# Tuning a minibinder against S100-A4

A cysteine sits among the methionines, leucines and phenylalanines of the target site on S100-A4, a calcium-binding protein. It belongs to a largely hydrophobic helical surface bordered by loops and charged side chains.

Target sequence: MACPLEKALDVMVSTFHKYSGKEGDKFKLNKSELKELLTRELPSFLGKRTDEAAFQKLMSNLDSNRDNEVDFQEYCVFLSCIAMMCNEFFEGFPDKQPRKK

Starting minibinder, 88 residues: SSPRELRKRFFKIKAQLMRALLADVIGPREARRITDRIERVIDKEIDSPEAQRELRRMPAAAAKLPHKSPEERREIVRYIKRALRALQ

Co-folded model of the target and the binder:
Amino acid sequence: MACPLEKALDVMVSTFHKYSGKEGDKFKLNKSELKELLTRELPSFLGKRTDEAAFQKLMSNLDSNRDNEVDFQEYCVFLSCIAMMCNEFFEGFPDKQPRKK
Amino acid sequence: SSPRELRKRFFKIKAQLMRALLADVIGPREARRITDRIERVIDKEIDSPEAQRELRRMPAAAAKLPHKSPEERREIVRYIKRALRALQ
Repeated sequence: MACPLEKALDVMVSTFHKYSGKEGDKFKLNKSELKELLTRELPSFLGKRTDEAAFQKLMSNLDSNRDNEVDFQEYCVFLSCIAMMCNEFFEGFPDKQPRKK
Repeated sequence: SSPRELRKRFFKIKAQLMRALLADVIGPREARRITDRIERVIDKEIDSPEAQRELRRMPAAAAKLPHKSPEERREIVRYIKRALRALQ
């Protein structure tokens, strides 16, 4: 038995290790592993036109300790950013309709 | 890191996600121009409630783009452009 939220946490953790465990340091994501994770697991957030410069900027903002890899803590910060983006506009956007009473 | 530095980093990550989402609708050049302006606002560390609200809402609006019709996507883009003008 897994409640949906507990299952989501399990998926979050296991997804990181699926990609970080492929080569080298099995507890960090290098640039290639991060790109593969995003492409395969979060395709809605990359769009069709992912340019290399934009991806490098994303990598540099995630890599807070400047070792050119993303550890689990930095990955969690990234997922939190996505969740906050989704949460702010759960339905429509404000300019489509007047404020509700 | 300080809470202010963490918030600034969060906004920049969201801006880069927003760039990717916008590029699929308006092309990579215009998406870059929009997000470069947003990052400039983030770097200024403007504390106004209006600026903070729009820094949250523009990326959130962009996050809806994959799930919307072409007409709705155009409306979201118009909102983002209007919100960005308000930050100037």

The binder's helix 1 lies across this cysteine, C81, and its neighbours. Helix 2 offers acidic side chains to target K57, helix 3 covers target M85, E88 and F89, and helix 4 meets the loop around target F93.

All structures and effects described here come from computation, and none has been tested by experiment. Each mutant is compared with the reference, the best design so far, which is initially the starting sequence. Mutations are always in the binder.

## 1. P59D

P59D is expected to hurt. In the reference, this helix 3 proline rests against target M85, whereas the aspartate mutant has no reliably modelled pose. A likely difficulty is that a carboxylate must shed water to sit beside methionine and gets no polar partner in return.

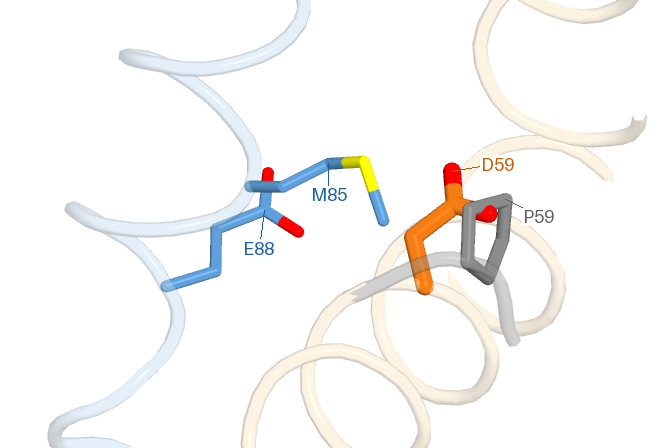
P59D beside target M85 and E88, with the old side chain in gray, the new one in orange and target residues in blue. Only one of the repeated predictions is pictured each time, with dashes for its possible hydrogen bonds; a bond that most other predictions lack is treated as absent in the text.

## 2. H67Y

With H67Y, the modelled interaction is essentially unchanged. The histidine sits in a binder loop without lasting contact to the target, and tyrosine only grazes target S44 and F45. The larger ring probably buries too little surface to matter, and the reference keeps histidine.

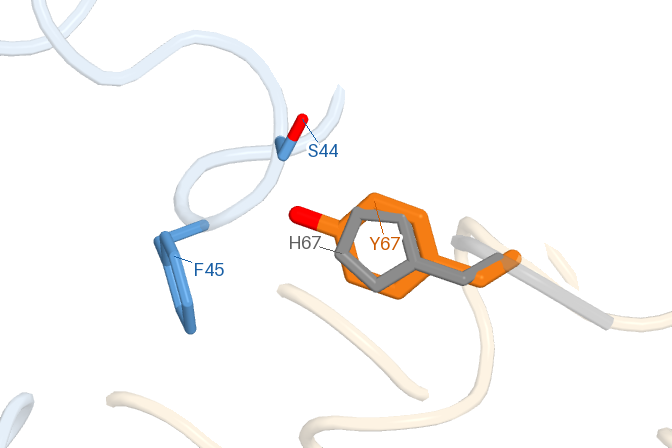
H67Y with target S44 and F45.

## 3. P66E

The modelled interaction gets weaker with P66E. The loop proline leans on target S44, but with glutamate the binder cannot be placed with confidence. Proline restricts the backbone, so its replacement may loosen the loop as well as change the contact.

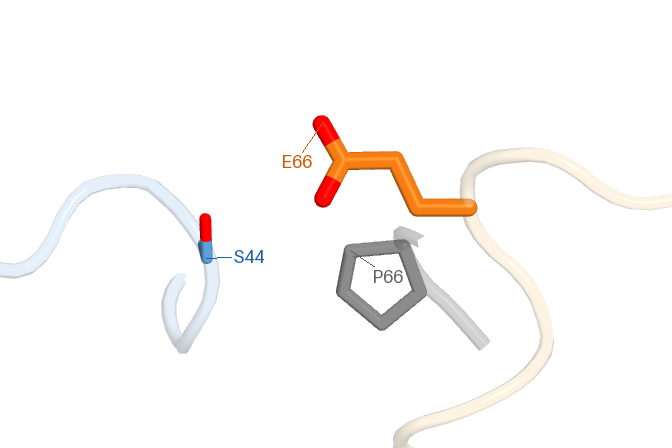
P66E next to target S44.

## 4. E72A

E72A is expected to hurt badly. This helix 4 glutamate has no persistent contact with the target, and the mutant's pose is uncertain, so contacts do not explain the result. The glutamate might matter within the binder, which is rich in positive charge.

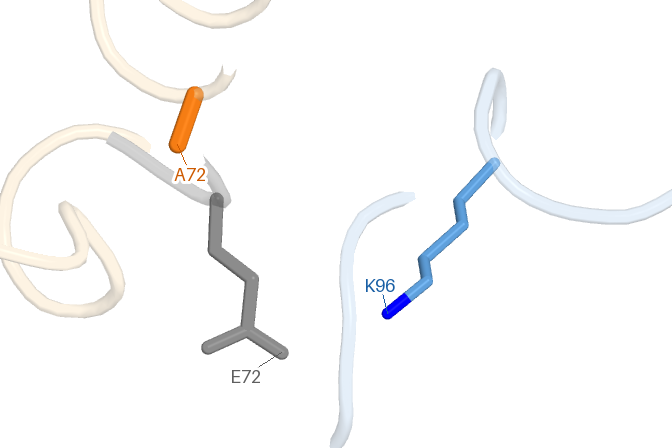
E72A laid onto the earlier design's pose, with target K96.

## 5. L17F

L17F weakens the modelled interaction. From helix 1, the leucine nestles against target F78 and M85, while phenylalanine yields no dependable pose. Both side chains are hydrophobic, which suggests a problem of shape: a broad, rigid ring may not fit where a branched chain does.

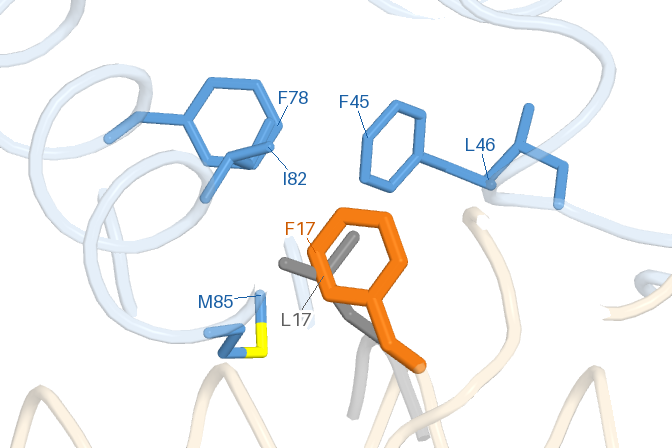
L17F among target F45, L46, F78, I82 and M85.

## 6. F10M

F10M is expected to help, and the mutant becomes the reference. Methionine at this helix 1 position meets the same target residues as phenylalanine: V77, C81 and M84. Elsewhere, binder I13 gains contact with target F78, and binder R57 and K64 reach target F93. A flexible side chain may follow this surface more closely than a ring and let the rest of the binder settle.

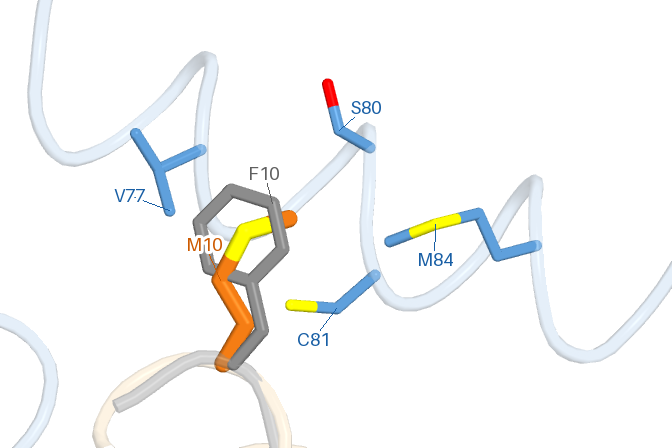
F10M with target V77, S80, C81 and M84.

## 7. Q16K

With Q16K, the modelled interaction gets much weaker. The helix 1 glutamine lies along target K57 and L58, and the lysine mutant gives no trustworthy arrangement of the complex. Repulsion from K57 is a plausible contributor, since a neutral amide has become a positive charge.

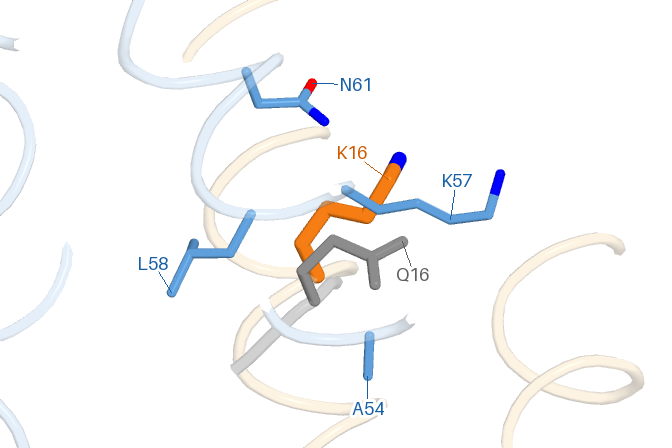
Q16K near target A54, K57, L58 and N61.

## 8. A20L

A20L makes the modelled interaction much stronger and joins F10M in the reference. The small helix 1 alanine touches target L46, whereas leucine extends to target D51, A54 and F55. Binder L17 also picks up target L58, although binder I13 loses target F78 and binder A63 loses target M85. Leucine probably fills hydrophobic space that a methyl group leaves empty.

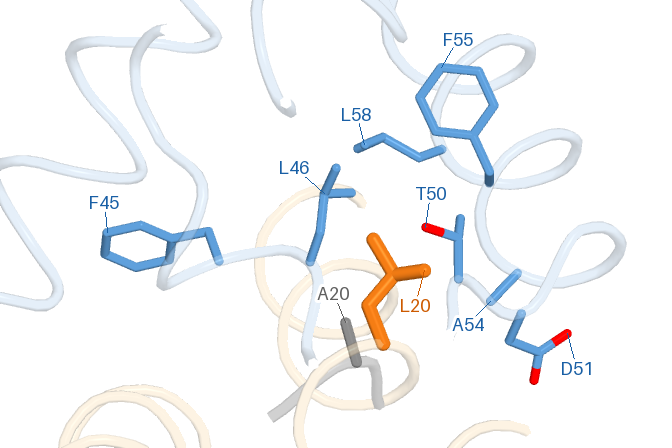
A20L surrounded by target residues including L46, D51, A54 and F55.

## 9. L20F

L20F is expected to hurt, so leucine stays. The ring retains target A54 and F55 and trades D51 for L46 and L58. Meanwhile, binder L17 loses its own contact with L58, and binder P66 leaves target S44. Taken together, alanine, leucine and phenylalanine suggest an optimal size, beyond which a side chain displaces its neighbours.

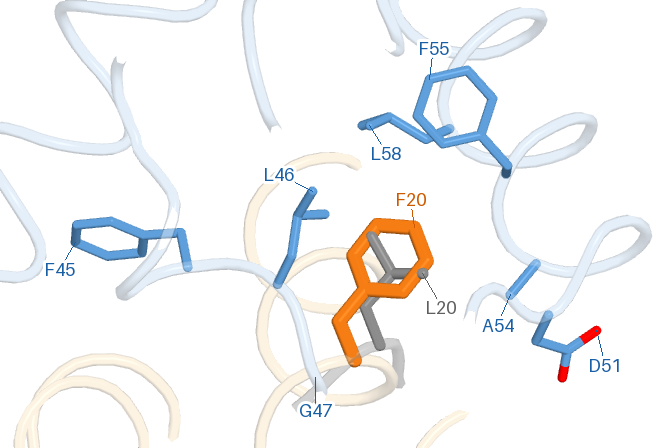
L20F with target residues including L46, A54, F55 and L58.

## 10. I13R

The modelled interaction weakens with I13R. The helix 1 isoleucine sits against target N61, L62 and C81. Arginine keeps these partners and adds a hydrogen bond to N61, but binder M10 and K14 both lose contact with C81. The new bond apparently fails to repay the cost of placing a long, charged side chain in a partly hydrophobic spot.

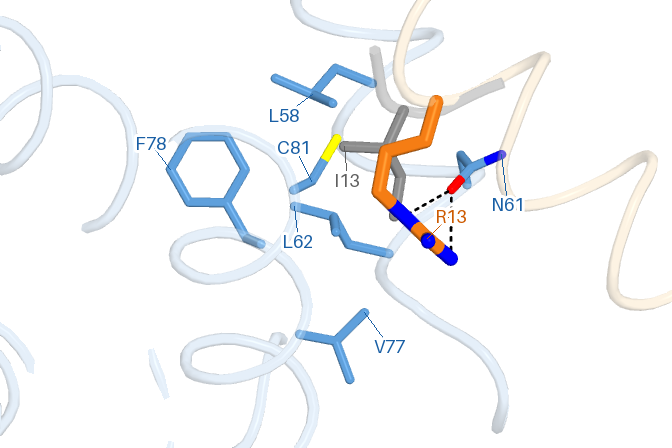
I13R with target residues including N61, L62 and C81.

## 11. I13Q

I13Q is expected to hurt severely. Glutamine still touches target L62 and C81 but loses N61, and binder A60 comes away from target M85. New helix 4 contacts with target Q97 and P98 do not compensate. Since a charged and a neutral polar replacement both fare worse, the position seems to prefer isoleucine's nonpolar surface.

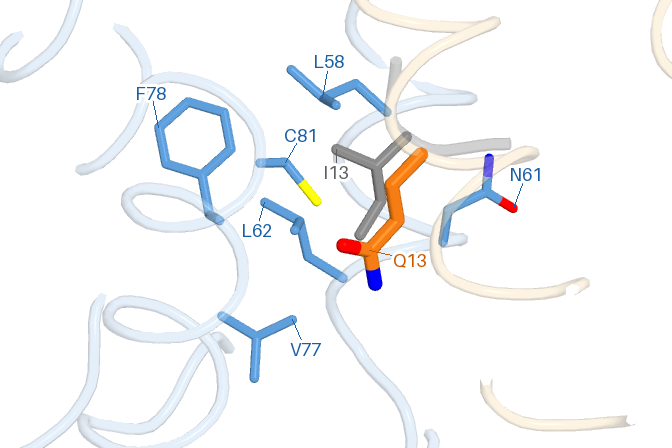
I13Q among target L58, N61, L62, V77, F78 and C81.

## 12. L17P

L17P leaves the modelled interaction far weaker. In the current reference, leucine spans target L58, F78 and M85, while proline reaches only target I82. Proline also lacks the backbone NH needed for a helical hydrogen bond, so strain in helix 1 may compound the lost packing.

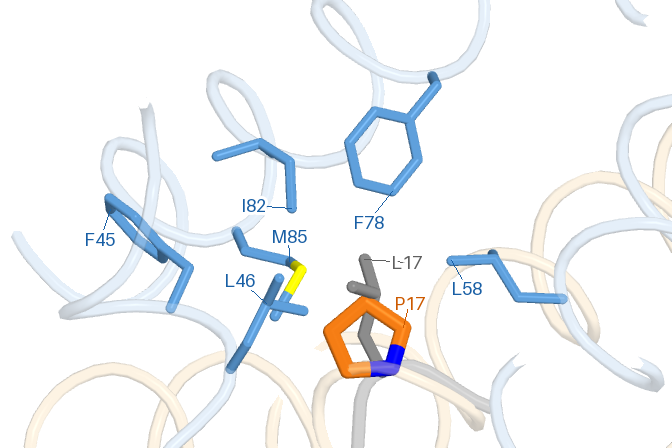
L17P with target residues including L58, F78, I82 and M85.

## 13. P28M

With P28M, the modelled interaction gets stronger, and the mutation is carried forward with F10M and A20L. The helix 2 proline hardly reaches target D51, whereas methionine lies against it. Binder L6 also gains target V77, although binder R19 comes close to the similarly charged target K57. The benefit may come from longer reach, from freeing the helix backbone, or from both.

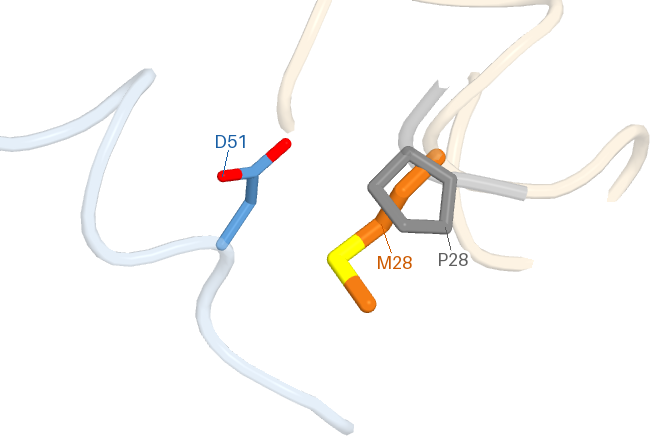
P28M beside target D51.

## 14. L17T

L17T is expected to hurt a great deal. Threonine keeps target M85 and touches I82, but gives up leucine's contacts with L58 and F78. It is shorter and carries a hydroxyl, both probably unsuited to this hydrophobic patch. Alongside phenylalanine and proline, it points to a close match between leucine and the available space.

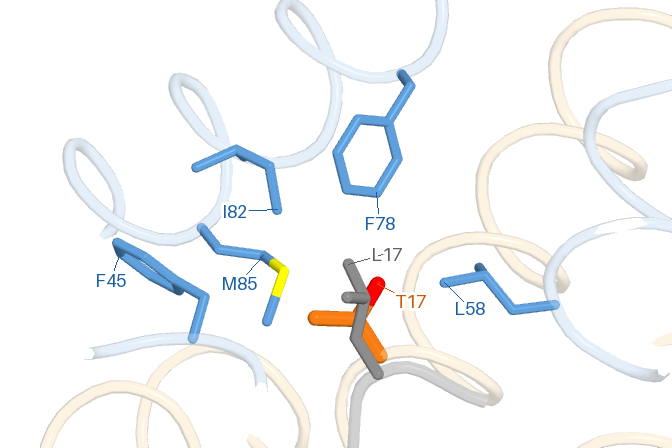
L17T among target F45, L58, F78, I82 and M85.

## 15. L87D

The modelled interaction becomes much weaker with L87D. This helix 4 leucine does not consistently touch the target, and the mutant's placement is unreliable, so no lost contact accounts for the effect. One possibility is that leucine supports the binder's own fold, which a charged residue with low helix propensity would disturb.

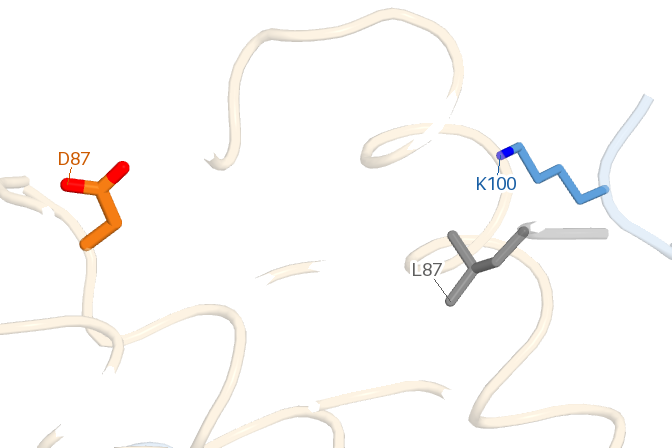
L87D superimposed on the earlier design's pose, with target K100.

## 16. R9H

R9H is expected to hurt markedly. The helix 1 arginine runs along target N61 and S64, and histidine replaces that packing with a hydrogen bond to the N61 backbone. Farther away, salt bridges disappear between binder R19 and target D51 and between binder R57 and target E88. The shorter side chain may shift how the whole binder sits.

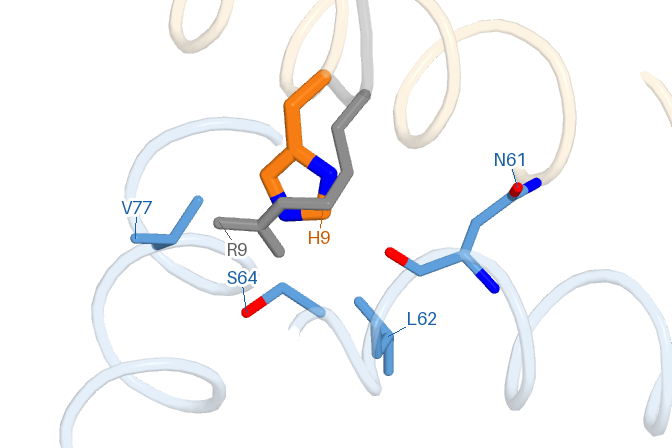
R9H with target N61, L62, S64 and V77.

## 17. K14W

K14W greatly weakens the modelled interaction. Tryptophan preserves the helix 1 lysine's contacts with target C81, M84 and M85, and adds a hydrogen bond to the C81 backbone. However, binder L6 and M10 lose target V77, and binder R57 loses its salt bridge to target E88. The bulky ring may wedge apart surfaces that accommodate lysine's slender chain.

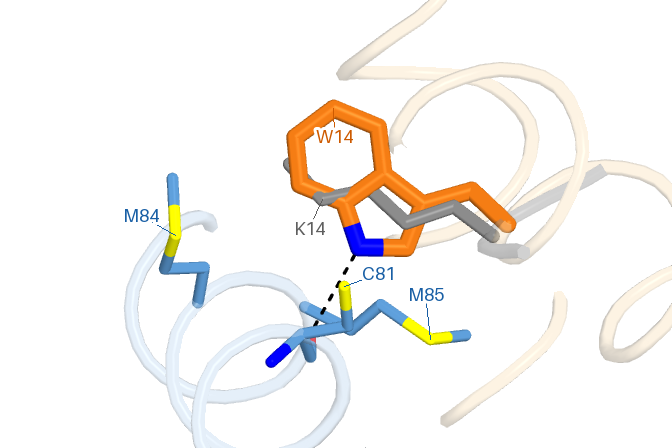
K14W against target C81, M84 and M85.

## 18. Q16W

Q16W is expected to hurt substantially. Like glutamine, tryptophan contacts target K57 and L58, and it also lies against target A54 and hydrogen-bonds to its backbone. In exchange, binder R19 and L20 lose A54, and R19 loses its salt bridge to target D51. The ring seems to crowd out its neighbours. With the lysine result, this suggests that neither positive charge nor extra bulk suits the position.

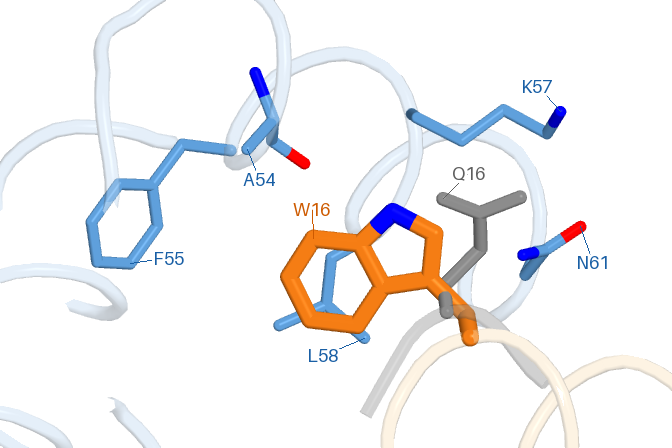
Q16W with target A54, F55, K57, L58 and N61.

## The best design and what the target favors

The best design is F10M/A20L/P28M. Its interface is modelled with confidence, and its predicted interaction is much stronger than that of the starting design.

Final sequence: SSPRELRKRMFKIKAQLMRLLLADVIGMREARRITDRIERVIDKEIDSPEAQRELRRMPAAAAKLPHKSPEERREIVRYIKRALRALQ

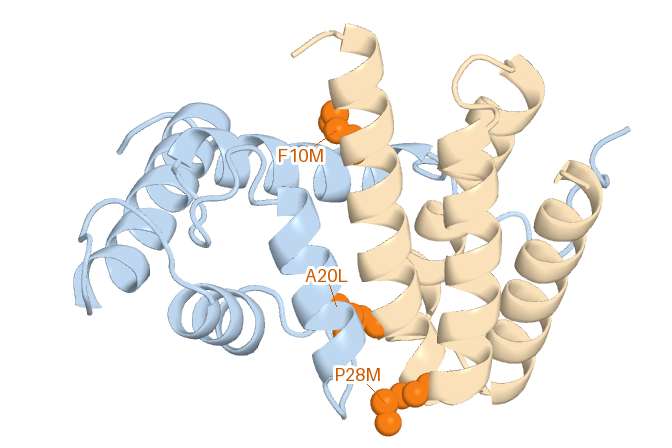
The final complex, with the target in pale blue, the binder in pale orange and the side chains of F10M/A20L/P28M as orange spheres.

The predictions favor a helix 1 face built from medium-sized, nonaromatic hydrophobic side chains. Binder M10 covers target V77, C81 and M84, binder I13 meets target N61, L62 and C81, and binder L17 sits against target L58, F78 and M85. Binder L20, the source of the largest predicted gain, contacts target L46, D51 and A54 in the final model.

Around this core, the predictions favor long, slender side chains at binder R9 and K14, a modest neutral one at Q16, and methionine at position 28 to reach target D51. They prefer proline to the acidic replacements tried at binder positions 59 and 66. Salt bridges from binder R19 to target D51 and from binder R57 to target E88 appear worth preserving, although no mutant tests them directly.

The models argue against aromatic rings at binder positions 10, 14, 16, 17 and 20, polar residues at 13 and 17, proline at 17 and lysine at 16. They also favor keeping binder E72 and L87, despite their lack of stable target contacts. In these predictions, an added hydrogen bond does not make up for disturbing the surrounding packing.